# Designing a minibinder against a JAB domain-containing protein

The target was a JAB domain-containing protein from a Planctomycetota bacterium.

Target sequence: MTSASAVAEHYRTLQKYDREHLVRLDLDNANRLIGEETVAIGTANMALMSPREIFMGALLNGAVRIIILHNHPGGNPEPSREDVEVWKRLKDAGEILHVPLLDFMIIGDHGRYACVDENTLEVRE

Starting binder: RRRRRRRRRVDLSDPIEREAAERFAAFFLYLGPDIDVDKFLAALEKAEGGTEIAEVLREFLPDPSASPDELEDYFFAFLEVFRRRQ

Modelled complex:
């Protein structure tokens, strides 16, 4: 599982949920998936998301890198302002720990997804 | 009741352990409260292991949701992860 398109295809079923989810994927040095945890369900719980709790869980699983997956039940994968703020906090925290956030991905409908990026927001199929 | 703990000292003469401790403190500092990193490192250096390390972590890295034992587990899990990155 080494590319955004491979991750989006493997987790395509996130688009089927009727509420927003935030999922942490834990990766080892070889980018093998070694853990997966739903860390928030629902908009209010996502607003209460704690970068500390996310990274502590990753560390207990032995993750050296993480990916965050998110879905928009409405189907549009374009990041909201709040999504970008969550991404920024997690990216900065990961750089401090040297446990980088490799991708923050939003899964939409019809195989669409977005990767949040400091310079460019890309919606893909 | 008695608890099993990892009882080794933190070795700040090892640059890997020193950098890991500095980054762990910086992570908590980024998330909110002021931390005197120099005092934190000095306290870690004096700690004999186990419960003393958990007490240092609780004193310097405020987290009302985590017990001292949980903070110790997080810290040593991080040391292991950080060493693997080398």
């Amino acid at each position: 599982m080494t590319s955004a398109s491979a991750v989006a295809e493997h987790y395509r079923t996130l688009q089927k949920y009727d509420r927003e989810h935030l999922v942490r994927l834990d990766l080892d040095n070889a980018n093998r998936l070694i853990g997966e945890e739903t860390v928030a369900i629902g908009t209010a719980n996502m607003a209460l998301m704690s970068p500390r709790e996310i990274f502590m869980g990753a560390l207990l699983n032995g993750a050296v890198r993480i990916i965050i997956l998110h879905n928009h039940p409405g189907g549009n994968p374009e990041p909201s302002r709040e999504d970008v703020e969550v991404w920024k906090r997690l990216k900065d925290a990961g750089e401090i720990l040297h446990v980088p956030l490799l991708d923050f991905m939003i899964i939409g409908d019809h195989g669409r997804y977005a990767c949040v990026d400091e310079n460019t927001l890309e919606v893909r199929e | 009741r008695r608890r099993r703990r990892r009882r080794r000292r933190v070795d700040l003469s090892d640059p890997i352990e020193r950098e890991a401790a500095e980054r762990f403190a910086a992570f908590f500092l980024y998330l909110g409260p002021d931390i005197d990193v120099d005092k934190f490192l000095a306290a870690l250096e004096k700690a004999e292991g186990g419960t003393e390390i958990a007490e240092v972590l609780r004193e310097f890295l405020p987290d009302p949701s985590a017990s001292p034992d949980e903070l110790e587990d997080y810290f040593f899990a991080f040391l292991e992860v950080f060493r693997r990155r080398q």

All structures and binding outcomes here were computed, and none was checked by experiment.

## P64V

The predicted effect of P64V was strongly negative. Neither proline nor valine at this binder loop position made a lasting contact with the target, but the neighbouring D63 stopped resting against target R52. Proline restricts the backbone, so it may have held the loop in a shape that presented D63 to the arginine. The starting design remained the incumbent.

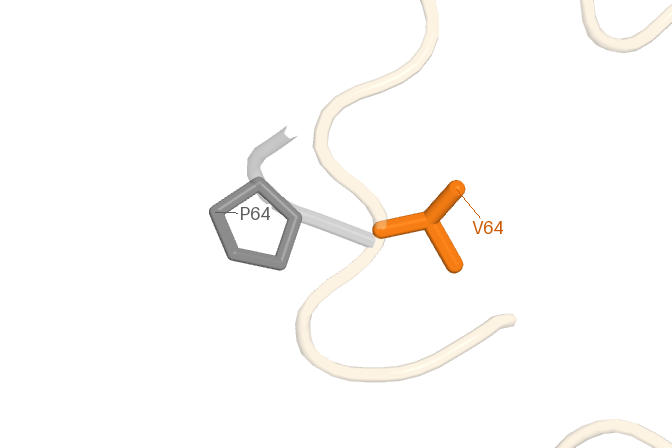
Close-up of P64V, with no target residue near enough to appear; close-ups show the old side chain in gray, the new one in orange and target residues in blue. Each close-up shows one of several predicted models, with close polar atoms joined by dashes; the discussion ignores those that don't recur across predictions.

## V81Y

V81Y was expected to reduce affinity sharply. In binder helix 4, the valine had nestled against target L59, G62, A63 and V64. Tyrosine kept L59 and V64, reached H98 and V99, and hydrogen-bonded to the H98 backbone. However, binder A77 lost target L59 and L60, and binder R85 lost target V64. The long side chain may have made its contacts at the expense of the helix's fit, and it was not kept.

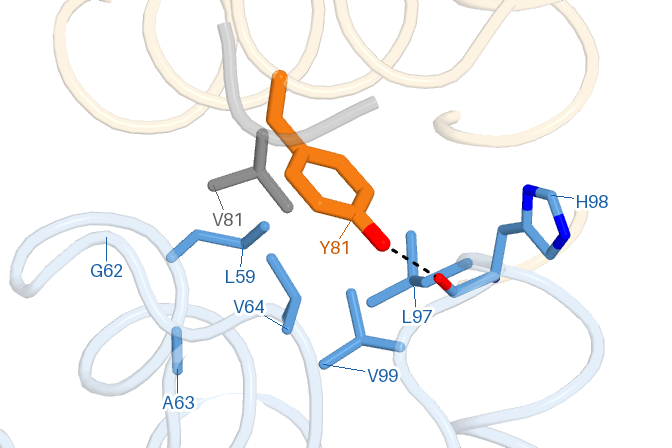
V81Y beside target L59, V64, H98 and V99.

## F82L

With F82L, predicted binding was greatly reduced. The phenylalanine, also in helix 4, had lain against target H98, and with leucine the complex could not be modelled reliably. A flat aromatic ring probably suited the histidine better than a branched aliphatic group did. The incumbent stood.

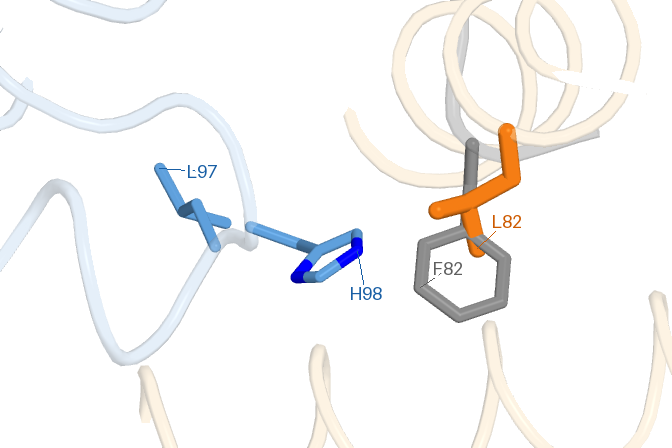
F82L with target L97 and H98.

## F24K

F24K had a large negative predicted effect and was dropped. The phenylalanine in binder helix 1 had touched target M56, whereas the lysine variant had no dependable docking position. A charge was plausibly unwelcome beside the methionine, though losing the ring could also have disturbed the binder's own core.

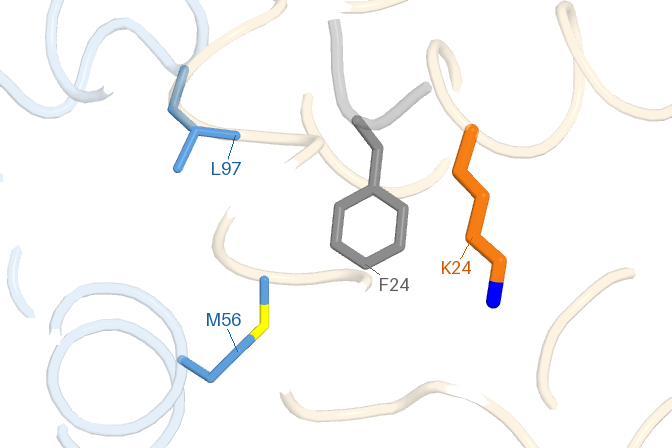
F24K, superposed on the earlier design's pose, near target M56 and L97.

## D63V/R84N

Together, D63V and R84N were expected to reduce affinity. The binder's loop aspartate had formed a salt bridge with target R52, while valine only grazed R52 and E53. In helix 4, R84 had hydrogen-bonded through its backbone to target N29 and had also bonded to the backbone of target G62; asparagine made no persistent contact. Binder F27 lost target M56 as well. Either set of lost polar interactions could have accounted for the decline, and neither change was kept.

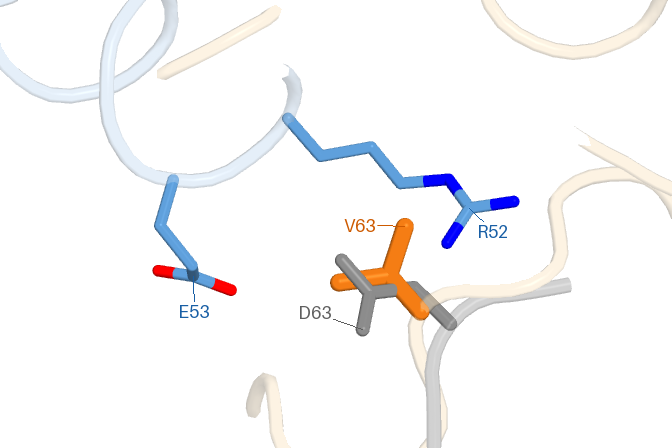
D63V opposite target R52 and E53.

## R23Y/D73I

Predicted binding fell steeply with R23Y/D73I. From helix 1, R23 had hydrogen-bonded to the backbone of target E95 and I96, and had both bonded to and leaned on H98. D73, in helix 4, had only brushed target L60. The variant could not be placed with confidence and was discarded. Losing the arginine's several hydrogen-bond donors seemed the likelier cause, but the two changes were not tested separately.

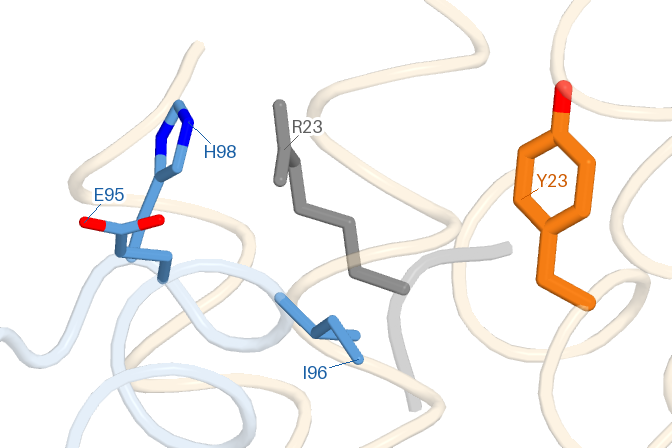
R23Y, overlaid on the earlier design's pose, with target E95, I96 and H98.

## Y30F

Y30F was expected to weaken binding severely. This helix 1 tyrosine had lain along target D92, A93 and I96 and hydrogen-bonded to D92. Phenylalanine removed only the hydroxyl, yet the model no longer settled on a trustworthy complex. That suggested the bond to the aspartate helped fix the ring in place. The tyrosine stayed.

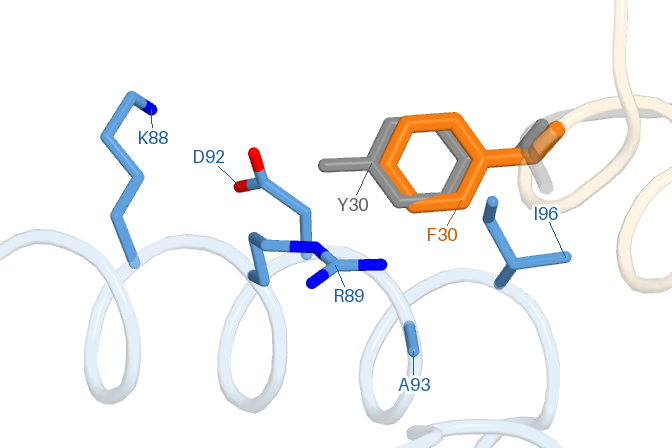
Y30F facing target R89, D92, A93 and I96.

## V81H

For V81H, the predicted effect was positive. Histidine kept the valine's contact with target L59, gave up G62, A63 and V64, and added V99 along with hydrogen bonds to the backbone of L97 and H98. Elsewhere, binder Y30 gained target R89 and binder A77 lost target L60. Binder R85 exchanged its bond to the target H98 backbone for one to N29.

Tyrosine had also bonded to the H98 backbone, so that interaction alone did not explain the gain. The smaller imidazole may have reached the backbone with less disruption, since A77 kept its contact with target L59. This variant became the incumbent.

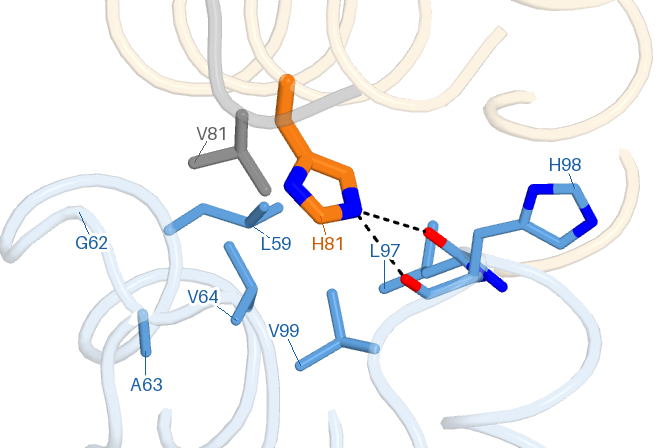
V81H among target L59, L97, H98 and V99.

## Y74F

On the V81H background, Y74F greatly reduced predicted binding. The helix 4 tyrosine had covered target M56 and L60, and the phenylalanine variant yielded no reliable arrangement of the two chains. The hydroxyl had made no hydrogen bond to the target, so the contacts did not explain the loss. The incumbent was unchanged.

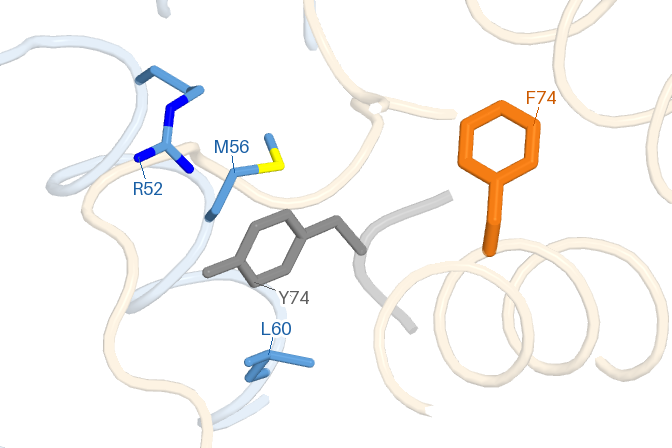
Y74F, placed on the earlier design's pose, near target R52, M56 and L60.

## Q86H

The predicted effect of Q86H was strongly negative. The binder's C-terminal glutamine had only skimmed target H98, yet with histidine the binding mode became uncertain. So slight a contact offered no clear reason for this, and the glutamine was retained.

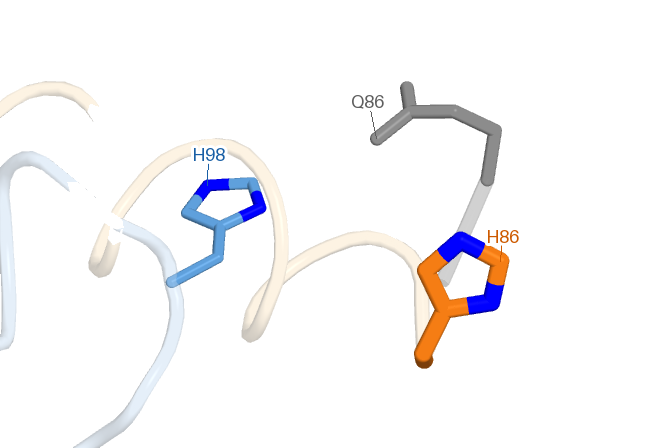
Q86H, superposed on the earlier design's pose, beside target H98.

## Y30W

Y30W was expected to reduce affinity by a wide margin and was set aside. In the incumbent, Y30 lay against target R89, D92, A93 and I96, still bonded to D92. Tryptophan gave no convincing complex. The indole was bulkier and carried its donor in a different place, so, taken with Y30F, the result pointed to a site that needed both tyrosine's shape and its hydroxyl.

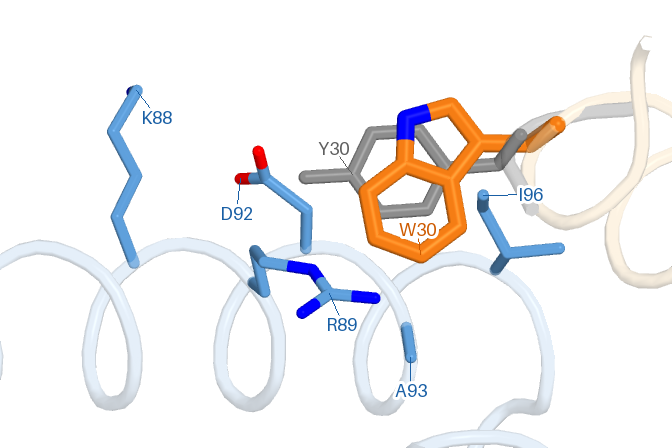
Y30W with target R89, D92, A93 and I96.

## Y74F/F82Y

Predicted binding was improved by Y74F/F82Y. Where Y74 had touched target M56 and L60, F74 touched R52, F55, M56 and L59, a largely nonpolar surface suited to a phenyl ring. Y82 lay against target H98 as F82 had done. Binder F24 and F27 both lost target M56.

Y74F alone had sharply reduced predicted binding on this same background, so its effect evidently depended on F82Y. The contacts did not show why, and F82Y was never tried alone. Both changes went into the new incumbent.

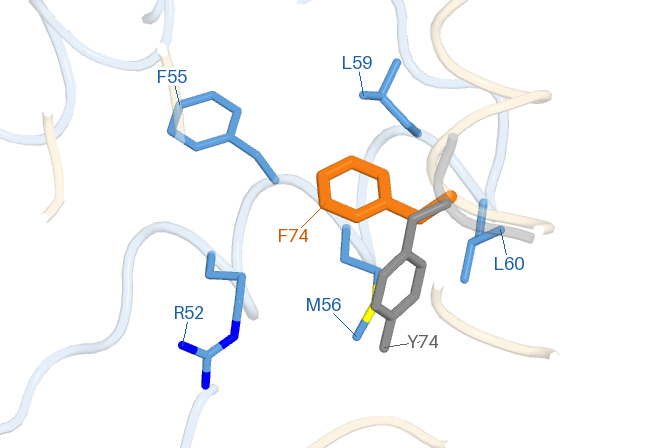
Y74F against target R52, F55, M56, L59 and L60.

## F27L

F27L carried a large predicted penalty. From helix 1, the phenylalanine had spanned target R52, F55, A93 and L97, bridging two target helices. With leucine, the binder's placement was unreliable, probably because the smaller side chain could not fill that space. The incumbent kept F27.

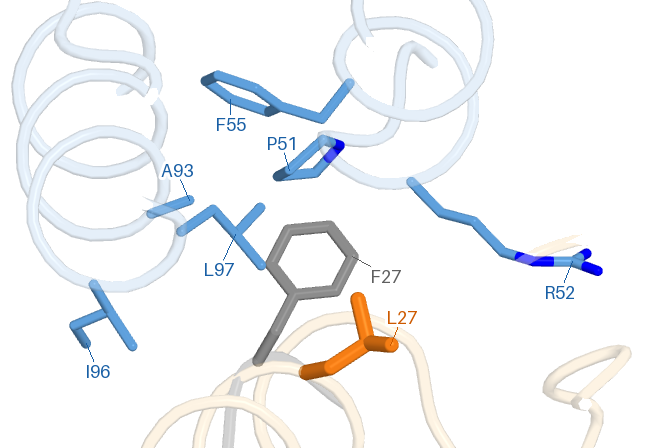
F27L amid target R52, F55, A93 and L97.

## F78Y/H81F

F78Y/H81F left predicted binding essentially unchanged. In helix 4, Y78 preserved the phenylalanine's contacts with target L59 and L97 and added a hydrogen bond to the L97 backbone. In the incumbent, H81 touched target L59, V64 and V99 and bonded to the H98 backbone; F81 kept those three contacts and touched H98, but could not make the bond. Binder A77 lost target L59, and binder Y82 lost target H98.

One backbone bond may have compensated for the other, although the separate effects were unknown. Neither change was carried forward.

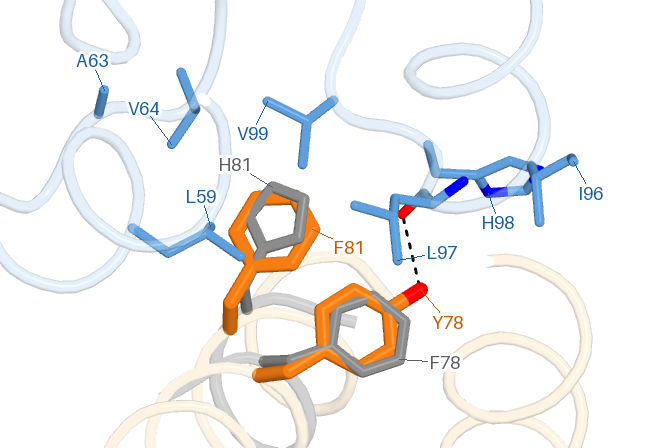
H81F and F78Y with target L59, V64, L97, H98 and V99.

## L31E

With L31E, the predicted effect was heavily negative. The helix 1 leucine had sat against target P51 and R52, and the glutamate variant could not be docked with any certainty. Although an acid beside an arginine might look attractive, this position apparently needed a nonpolar surface for the proline ring and probably the arginine's aliphatic stem. Leucine was kept.

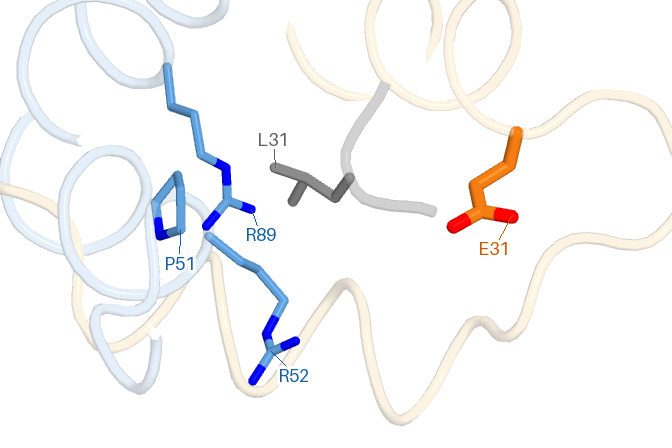
L31E, overlaid on the earlier design's pose, near target P51, R52 and R89.

## T51E

T51E was expected to enhance affinity. Neither threonine nor glutamate at this position in binder helix 3 touched the target consistently, so direct contacts did not account for the gain. Glutamate generally favors a helix more than threonine does and may have steadied the binder's fold. The change joined the incumbent.

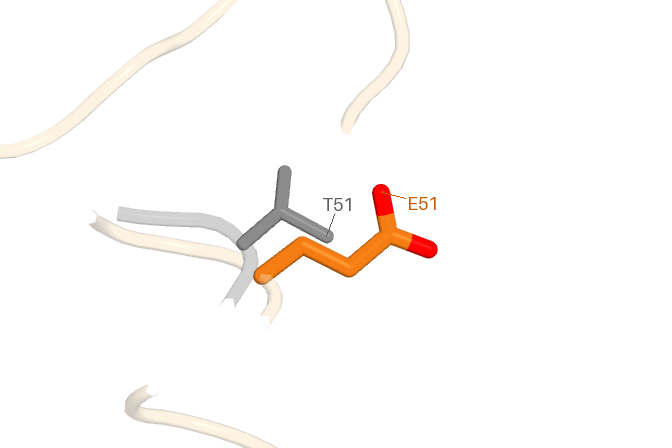
T51E, with no target residue close enough to be shown.

## F78A

Predicted binding was much reduced by F78A, which was not adopted. The phenylalanine had contacted target L59 and L97, and the alanine variant had no well-defined position on the target. Cutting the ring back to a methyl group probably left a gap between the two leucines, consistent with the aromatic Y78 having been tolerated alongside H81F.

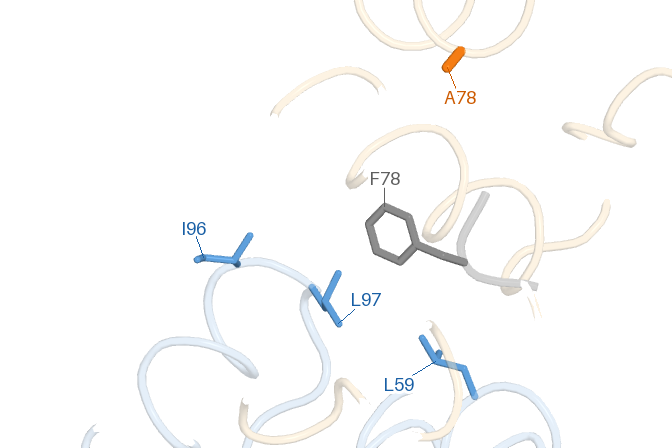
F78A, placed on the earlier design's pose, with target L59, I96 and L97.

## The final design

The best design carried T51E/Y74F/V81H/F82Y. Its predicted binding was greatly improved over the start, and its interface was modelled with confidence.

Final binder: RRRRRRRRRVDLSDPIEREAAERFAAFFLYLGPDIDVDKFLAALEKAEGGEEIAEVLREFLPDPSASPDELEDFFFAFLEHYRRRQ

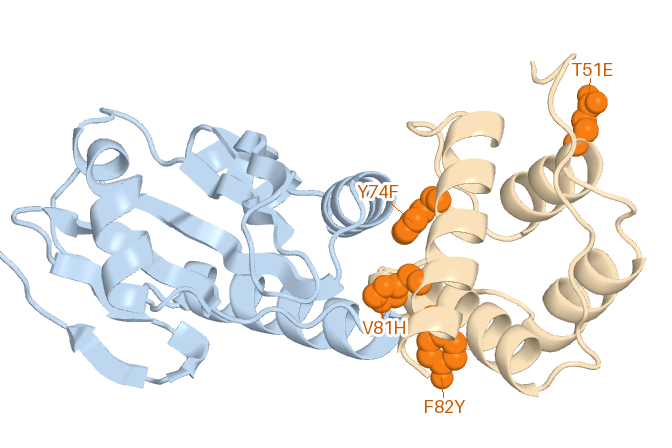
The whole final complex, with the target in pale blue, the binder in pale orange and the side chains that differ from the start as orange spheres.

## What this target wants from a binder

The predictions favored binder helices 1 and 4 covering the nonpolar surface formed by target F55, M56, L59, A93, I96 and L97. This called for aromatic rings at binder positions 27 and 78 and leucine at 31. Position 82 favored an aromatic ring against target H98, and phenylalanine at 74 was favorable only in company with Y82.

Around that patch, the models favored well-placed polar groups: binder Y30 bonding to target D92, and binder H81 reaching the target backbone at L97 and H98. Binder R23, bonded to the backbone of target E95 and I96, and binder D63, paired with target R52, also looked worth preserving, though each was changed only as part of a pair.

The predictions argued against shrinking the contacting aromatics to leucine or alanine, introducing lysine at binder position 24 or glutamate at 31, replacing Y30 even with another aromatic, and putting tyrosine at 81. Binder residues with little or no target contact mattered too, with P64, Q86 and E51 each favored over the one alternative compared.